# Shaping a nanobody for a Rhodococcus DUF4913 protein

The target is a DUF4913 domain-containing protein from the Rhodococcus erythropolis group, possibly one domain of it: MSFDEEPTADEEPTIDPAFDSVDAFVEGWLSNIINRRINDKNGLKWDPCWWRYPEVDARLTALWWAWETARATVDDGSAMSNWWIHHCDPHMRVLLDADTGPMSGTREDGTWRGHGPLPYEPRPDSDPNQLEQP

The starting binder is a nanobody (VHH) of 121 residues: DVQLQESGGGSVQAGGSLTLSCTASGLTFGAGLMGWYRQAPGKERELIATILRRGRTSYKDSVQGRFIITRDNTGDNTKSTVTLQMNRLKPEDTAVYYCNTFDALKLEWTWGQGTRVTVSS

In silico complex, binder last:
């Protein structure tokens, strides 16, 4: 006999994470498990200072939480496989792409600082100092 | 199987120093994150220092400046060793000290058996 007697709440279920930060996740597990051709003439691109790139940091943070969720899912033996196929692989294809990725210009001397932000034009009736816009 | 062996515990007078060592073995590609925890009598286990594979460290405020964590990854990829240099020891540092690391294949933290440190006033 077992059942959940806790009341339904607006809060999401808590997870007891294995890592305290995305930095710990990358260094503690991800970088140890992914072993690919990196930063040679025919290789994928990865800057060891990945935290300098807003998109890389955001994607790896999202990837980390998806990993923690899959790891904590004890009643679904496919959860971690789904993490690889649905989360890790698509993110890594973008992140490591030597032509179009956010770290694609990485050089071993550390001088490249990433691609610039997306260009934009403000909507004609937008004013950054106004809080309400139609 | 990841195995952890702590060593270096013992008894020391207040103001003294000790060096703890922890060897993680059975690793696939070396340890990523390693940490030191301690458990004083009647208290819960607390994290006191961490070190990442690339050497970045973090310390609990109560040991900052007195304890130094270092690691040596120069050996075989199946082992990693960290040390904890404990200086200016106080009686409140008396505890069993544990190291841990993340088991990359089991996806869980692995703990050593602990080493006892006693600091006499």
């Amino acid at each position: 006999m077992s059942f959940d007697e806790e009341p339904t709440a607006d809060e999401e279920p808590t997870i007891d994470p294995a890592f305290d930060s995305v930095d710990a996740f990358v260094e503690g597990w991800l970088s140890n498990i992914i072993n690919r051709r990196i930063n040679d003439k025919n290789g994928l691109k990865w800057d060891p200072c990945w935290w300098r790139y807003p998109e890389v940091d955001a994607r790896l943070t999202a990837l980390w939480w998806a990993w923690e969720t899959a790891r904590a899912t004890v009643d679904d033996g496919s959860a971690m496989s789904n993490w690889w196929i649905h989360h890790c692989d698509p993110h890594m294809r973008v992140l490591l792409d030597a032509d179009t990725g956010p770290m694609s210009g990485t050089r071993e001397d550390g001088t490249w600082r990433g691609h610039g932000p997306l260009p934009y034009e403000p909507r004609p009736d937008s004013d950054p100092n106004q809080l309400e816009q139609p | 199987d990841v195995q952890l062996q702590e060593s270096g515990g013992g008894s020391v007078q207040a103001g003294g120093s000790l060096t703890l060592s922890c060897t993680a073995s059975g690793l696939t590609f070396g340890a990523g994150l390693m940490g030191w925890y301690r458990q004083a009598p009647g208290k819960e286990r607390e994290l006191i220092a961490t070190i990442l594979r690339r050497g970045r460290t973090s310390y609990k405020d109560s040991v900052q400046g007195r304890f130094i964590i270092t690691r040596d990854n120069t050996g075989d990829n199946t082992k990693s060793t960290v040390t904890l240099q404990m200086n200016r020891l106080k009686p409140e540092d008396t505890a069993v000290y544990y190291c841990n690391t993340f088991d990359a294949l089991k996806l869980e933290w692995t703990w050593g058996q602990g080493t006892r440190v006693t600091v006499s006033s």

The target site comprises A24, E27, G28, W29, N32, I33, W67, R71, M80 and W84 in helices, plus A18 and F19 in a loop. Numbering is sequential along each chain, not by an antibody scheme.

However plausible they seem, all structures and binding effects here are computed rather than measured. Every mutation is in the binder, and each round is compared with the running best. That is initially the starting design, which has no reliable placement on the target.

## Round 1: R56H

What happens when R56H puts a shorter, mostly neutral ring into CDR2?

Result: Predicted binding is about the same. H56 finds no lasting partner on the target, and the starting design stays.

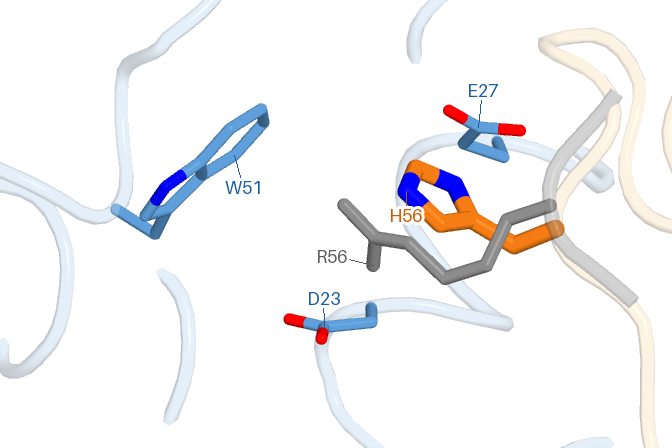
R56H near target D23, E27 and W51, with the old side chain in gray, the new one in orange and target residues in blue. These views use one predicted model apiece and draw its polar contacts as dashes; the text counts only contacts that most of the models share.

## Round 2: G55K + L107R

How does G55K + L107R, adding positive charge to both CDR2 and CDR3, affect the design?

Result: Computed binding goes down. Neither design docks convincingly, so no contacts explain the drop.

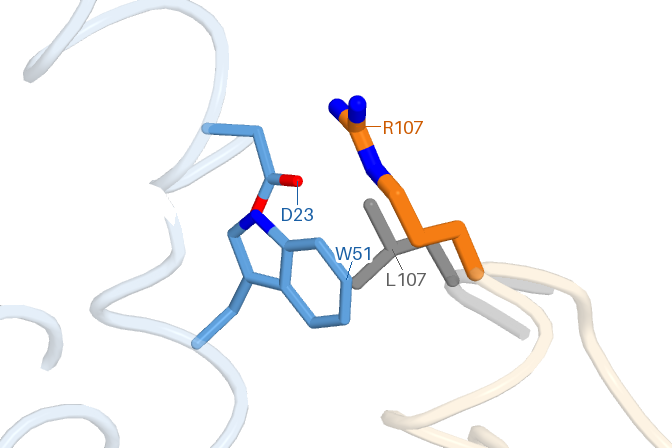
L107R near target D23 and W51, with the old binder laid onto the new pose.

## Round 3: F102V

What follows from F102V, which trades a CDR3 aromatic ring for a small branched side chain?

Result: Predicted binding is weaker. Valine offers less hydrophobic surface, but with placement still uncertain, that explanation is a guess.

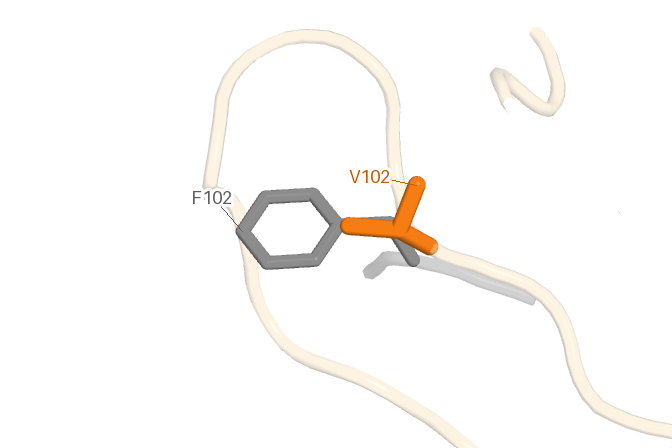
F102V, with the old binder laid onto the new pose and no target residue close enough to draw.

## Round 4: R54S + W109P

What does R54S + W109P do by shrinking one side chain in CDR2 and another in CDR3?

Result: The pair is expected to reduce affinity. There is again no dependable complex to show why.

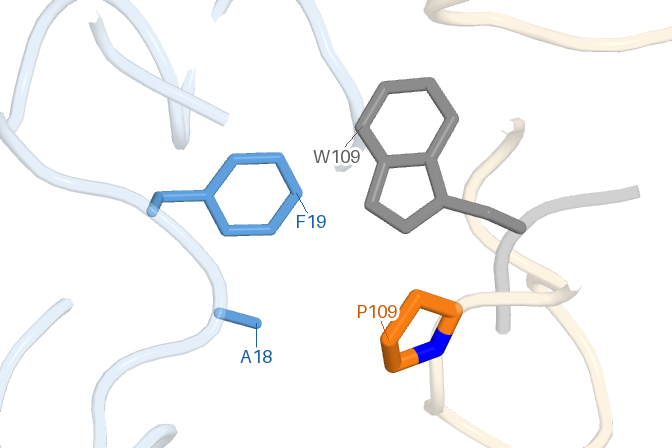
W109P near target A18 and F19.

## Round 5: L52Y + R54W

How does the binder respond to L52Y + R54W, two new aromatic rings in CDR2?

Result: Computed binding goes up, and both mutations enter the running best. The binder now settles into a defined position, with Y52 against target E27 and G28. Glycine has no side chain, so it plausibly leaves room for a flat ring to lie on the helix. W54 makes no consistent contact, but because the mutations arrive together, neither earns sole credit.

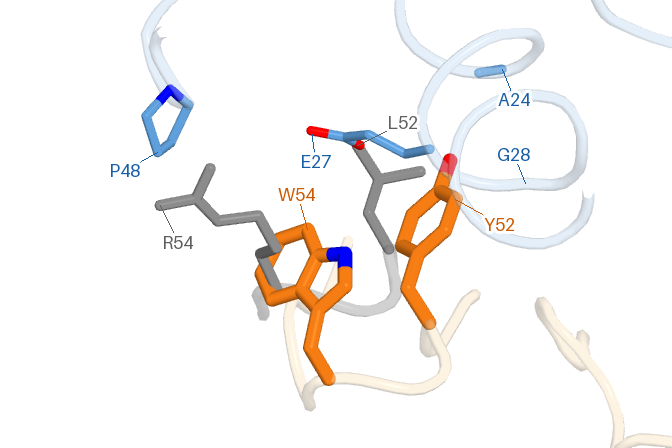
L52Y + R54W with target A24, E27, G28 and P48.

## Round 6: Y52L + W109P

What comes of Y52L + W109P, restoring leucine in CDR2 and placing proline in CDR3?

Result: Predicted binding is far weaker, and the defined placement disappears. In the running best, Y52 meets target E27 and G28, while W109 rests on target A18 and F19 and hydrogen-bonds to the A18 backbone. Proline lacks tryptophan's broad ring and hydrogen-bond donor, though either mutation could contribute.

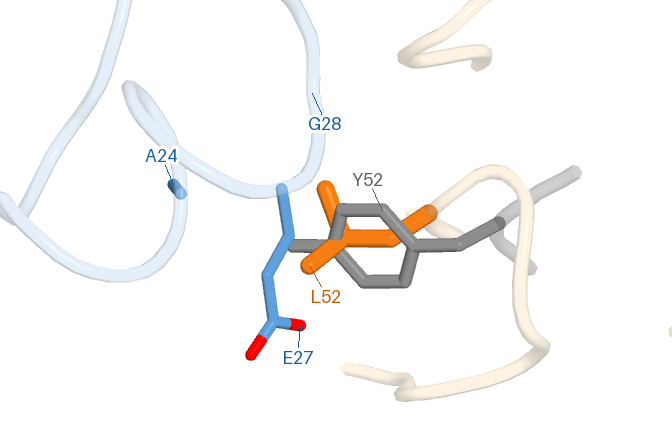
Y52L with target A24, E27 and G28.

## Round 7: Y52L + W54N

And if both changes fall in CDR2, as Y52L + W54N?

Result: Computed binding goes down. L52 still reaches target E27 but misses G28, and binder R56 stops leaning on E27. N54, like W54, has no regular partner. The lost contacts suggest that tyrosine covers this helix better than leucine, although an effect from position 54 remains possible.

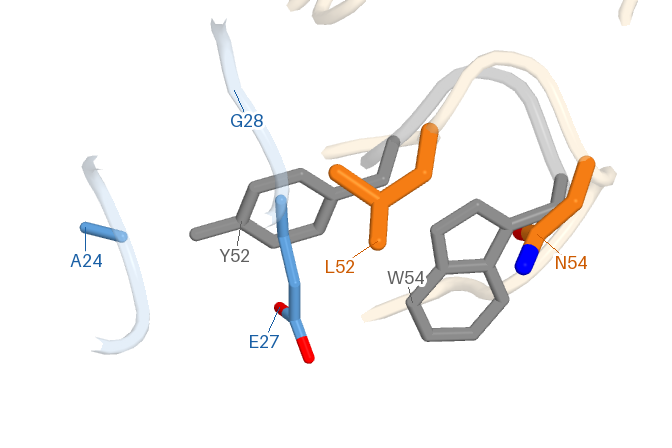
Y52L + W54N with target A24, E27 and G28.

## Round 8: W109V

What is the effect of W109V alone, swapping tryptophan for valine in CDR3?

Result: This mutation is expected to reduce affinity sharply, and the binder no longer docks reliably. Valine stays hydrophobic, but its short side chain probably cannot span target A18 and F19, and it cannot donate a hydrogen bond. With nothing else changed, this round shows how much the modelled complex depends on W109.

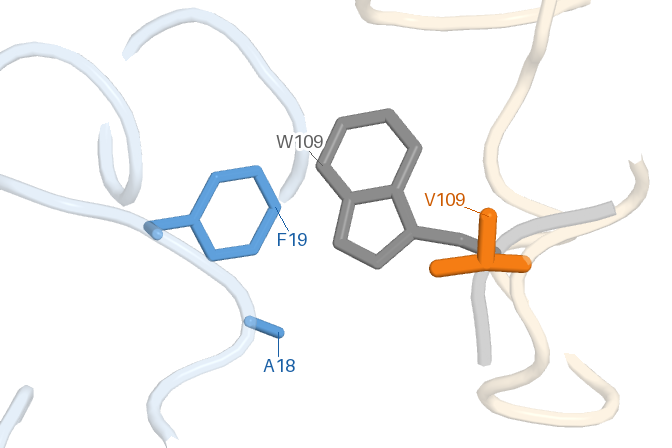
W109V with target A18 and F19, the variant laid onto the earlier design's pose.

## Round 9: L107Y

How does L107Y fare, bringing a ring and a hydroxyl to CDR3?

Result: Predicted binding is stronger, and Y107 joins the running best. Like leucine, tyrosine nestles among target W29, W67, R71 and M80 and makes a backbone hydrogen bond with R71. It also adds a hydrogen bond to target W84. The likely advantage is that the ring suits this largely hydrophobic patch while the hydroxyl reaches a polar partner.

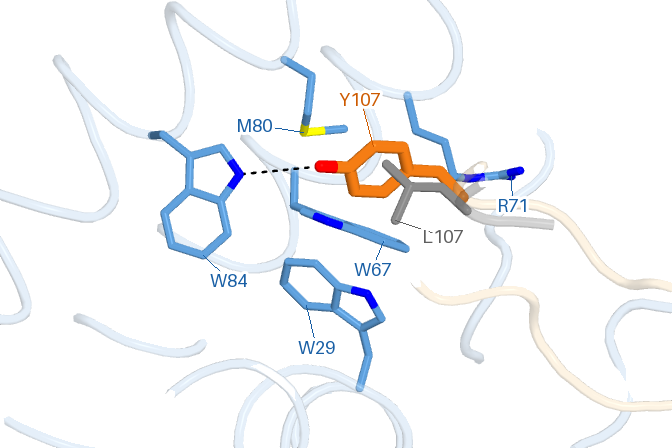
L107Y with target W29, W67, R71, M80 and W84.

## Round 10: R56H + W109V

With Y107 present, what does R56H + W109V do across CDR2 and CDR3?

Result: Computed binding goes down steeply, leaving no trustworthy placement. Beforehand, R56 forms a salt bridge with target E27, and W109 holds target A18 and F19. W109V caused a similar collapse alone, so it may be enough to explain this one. The part played by H56 is unclear.

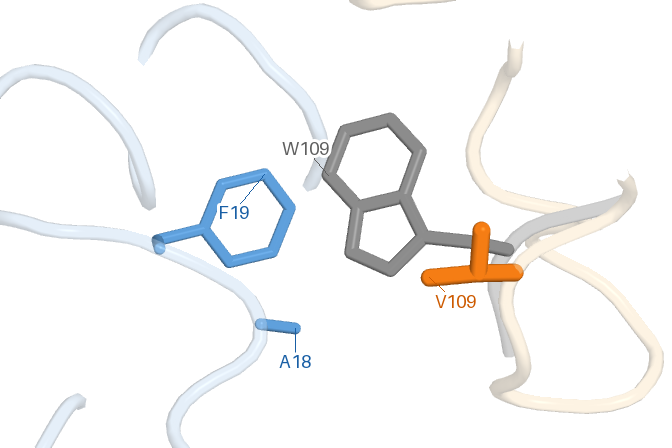
W109V with target A18 and F19.

## Round 11: Y107N + W109R

What happens when Y107N + W109R exchanges two CDR3 aromatics for a small amide and a charged chain?

Result: Predicted binding is much weaker, and the binder's position becomes uncertain. Y107 had covered the target patch around W29 and W67, and W109 the loop at A18 and F19. Both replacements can form hydrogen bonds, but that apparently does not make up for the missing rings.

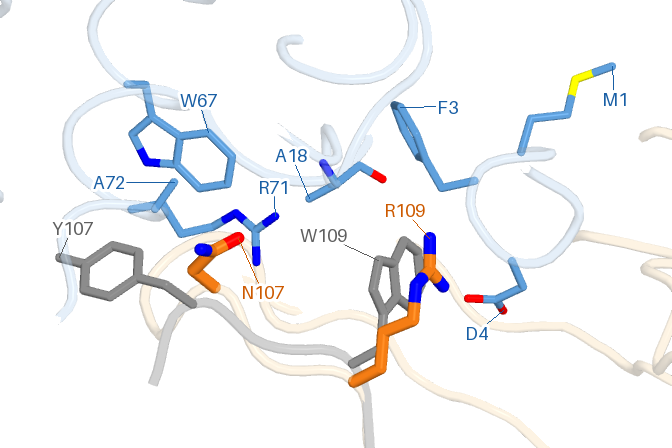
Y107N + W109R with target residues including A18, W67 and R71, the variant laid onto the earlier design's pose.

## Round 12: L33I + F102I

What about L33I + F102I, placing isoleucine in both CDR1 and CDR3?

Result: Computed binding stays about level, so the running best is unchanged. Binder I33 touches target G28, as leucine did. I102 keeps phenylalanine's contacts with target F19, W29 and W67 but loses A18. Elsewhere, binder F29 gains contact with target N32, while Y107 loses its backbone hydrogen bond with R71. These gains and losses may cancel out.

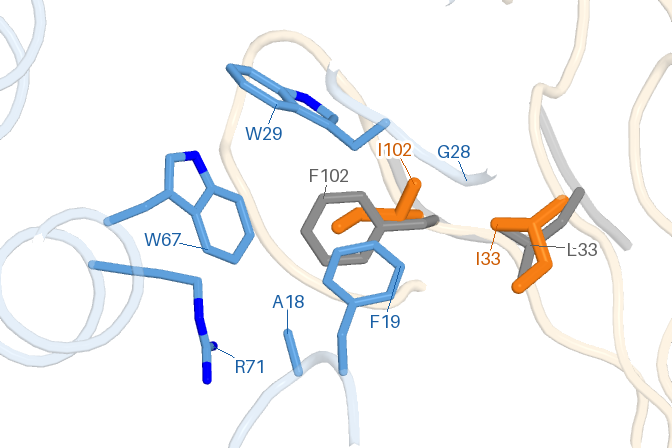
L33I + F102I with target A18, F19, G28, W29, W67 and R71.

## Round 13: L33I + R56H

How do the CDR1 and CDR2 mutations L33I + R56H behave together?

Result: The combination is expected to enhance affinity and becomes the running best. Binder I33 stays against target G28. H56 remains beside target E27, with a hydrogen bond replacing arginine's salt bridge, and binder F29 gains contact with target I33. A subtly better fit along the helix may be responsible. Neither mutation is tested alone in this background, so the gain belongs to the pair.

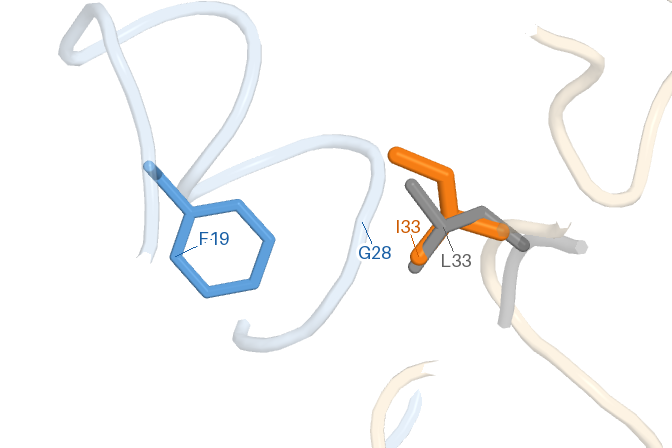
L33I with target F19 and G28.

## Round 14: F102D + W109M

What follows when F102D + W109M puts an acid and a flexible hydrophobic chain into CDR3?

Result: Predicted binding is far weaker, with no dependable docking. F102 had sat among target A18, F19, W29 and W67, where burying aspartate's charge would probably be costly. Methionine, meanwhile, lacks the ring and donor that W109 presents to target A18 and F19. The two effects cannot be separated here.

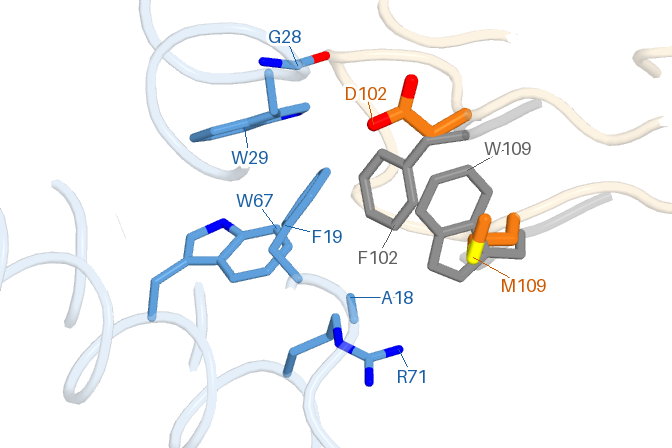
F102D + W109M with target A18, F19, G28, W29, W67 and R71, the variant laid onto the earlier design's pose.

## Round 15: L105R

How does L105R, a change from hydrophobic to charged in CDR3, turn out?

Result: Computed binding goes down. L105 only grazes target I33, and R105 finds no steady partner. Binder F29 also loses its contact with target I33, suggesting that arginine disturbs a neighbouring hydrophobic contact while offering nothing in return.

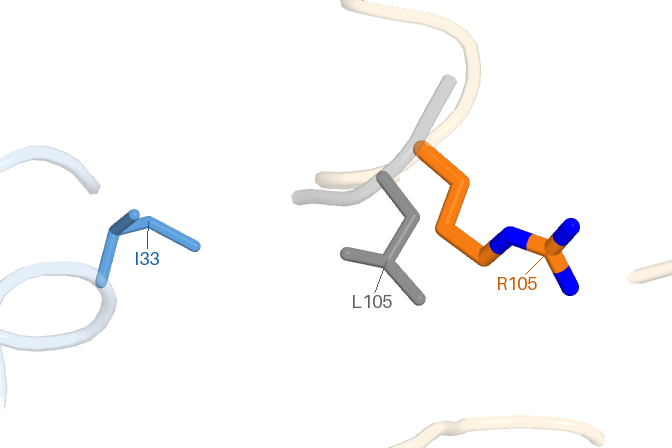
L105R with target I33.

## What this target wants

The overall best comes from round 13 and carries L33I + L52Y + R54W + R56H + L107Y. Its predicted binding is far stronger than the start's, and its modelled interface is well defined.

Its sequence is: DVQLQESGGGSVQAGGSLTLSCTASGLTFGAGIMGWYRQAPGKERELIATIYRWGHTSYKDSVQGRFIITRDNTGDNTKSTVTLQMNRLKPEDTAVYYCNTFDALKYEWTWGQGTRVTVSS

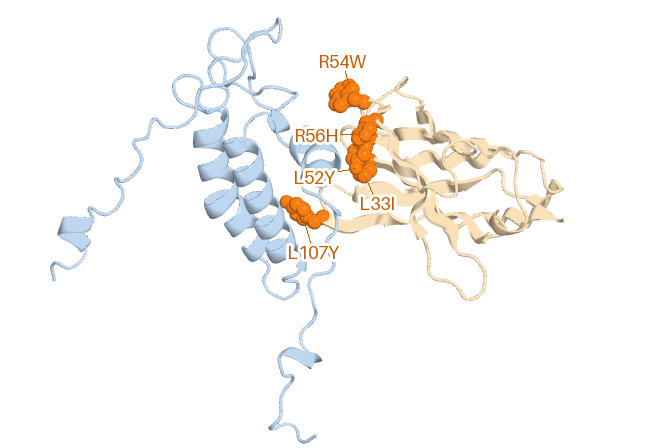
The whole final complex, with the target in pale blue, the binder in pale orange and side chains that differ from the start as orange spheres.

The predictions favor an aromatic CDR3. Binder position 109 suits tryptophan, covering target A18 and F19 and bonding to the A18 backbone. Position 107 suits tyrosine, which fits among target W29, W67, R71 and M80 and reaches W84. Position 102 suits a sizeable hydrophobic side chain against target F19, W29 and W67: phenylalanine, or possibly isoleucine. Binder A104 adds a backbone hydrogen bond with target W29.

Along the target helix, the predictions favor binder Y52 over A24, E27 and G28, with binder I33 beside G28 and H56 bonding to E27, though each arrived as part of a pair. Binder F29 meets target N32 and I33, and binder R53 hydrogen-bonds to N32. W54 is carried along without a clear role.

The changes to avoid, by these predictions, are replacing W109, shrinking position 102 to valine and putting arginine at 105. Charged or small polar side chains at 102 and 107 also look unfavorable, although they appear only alongside other mutations.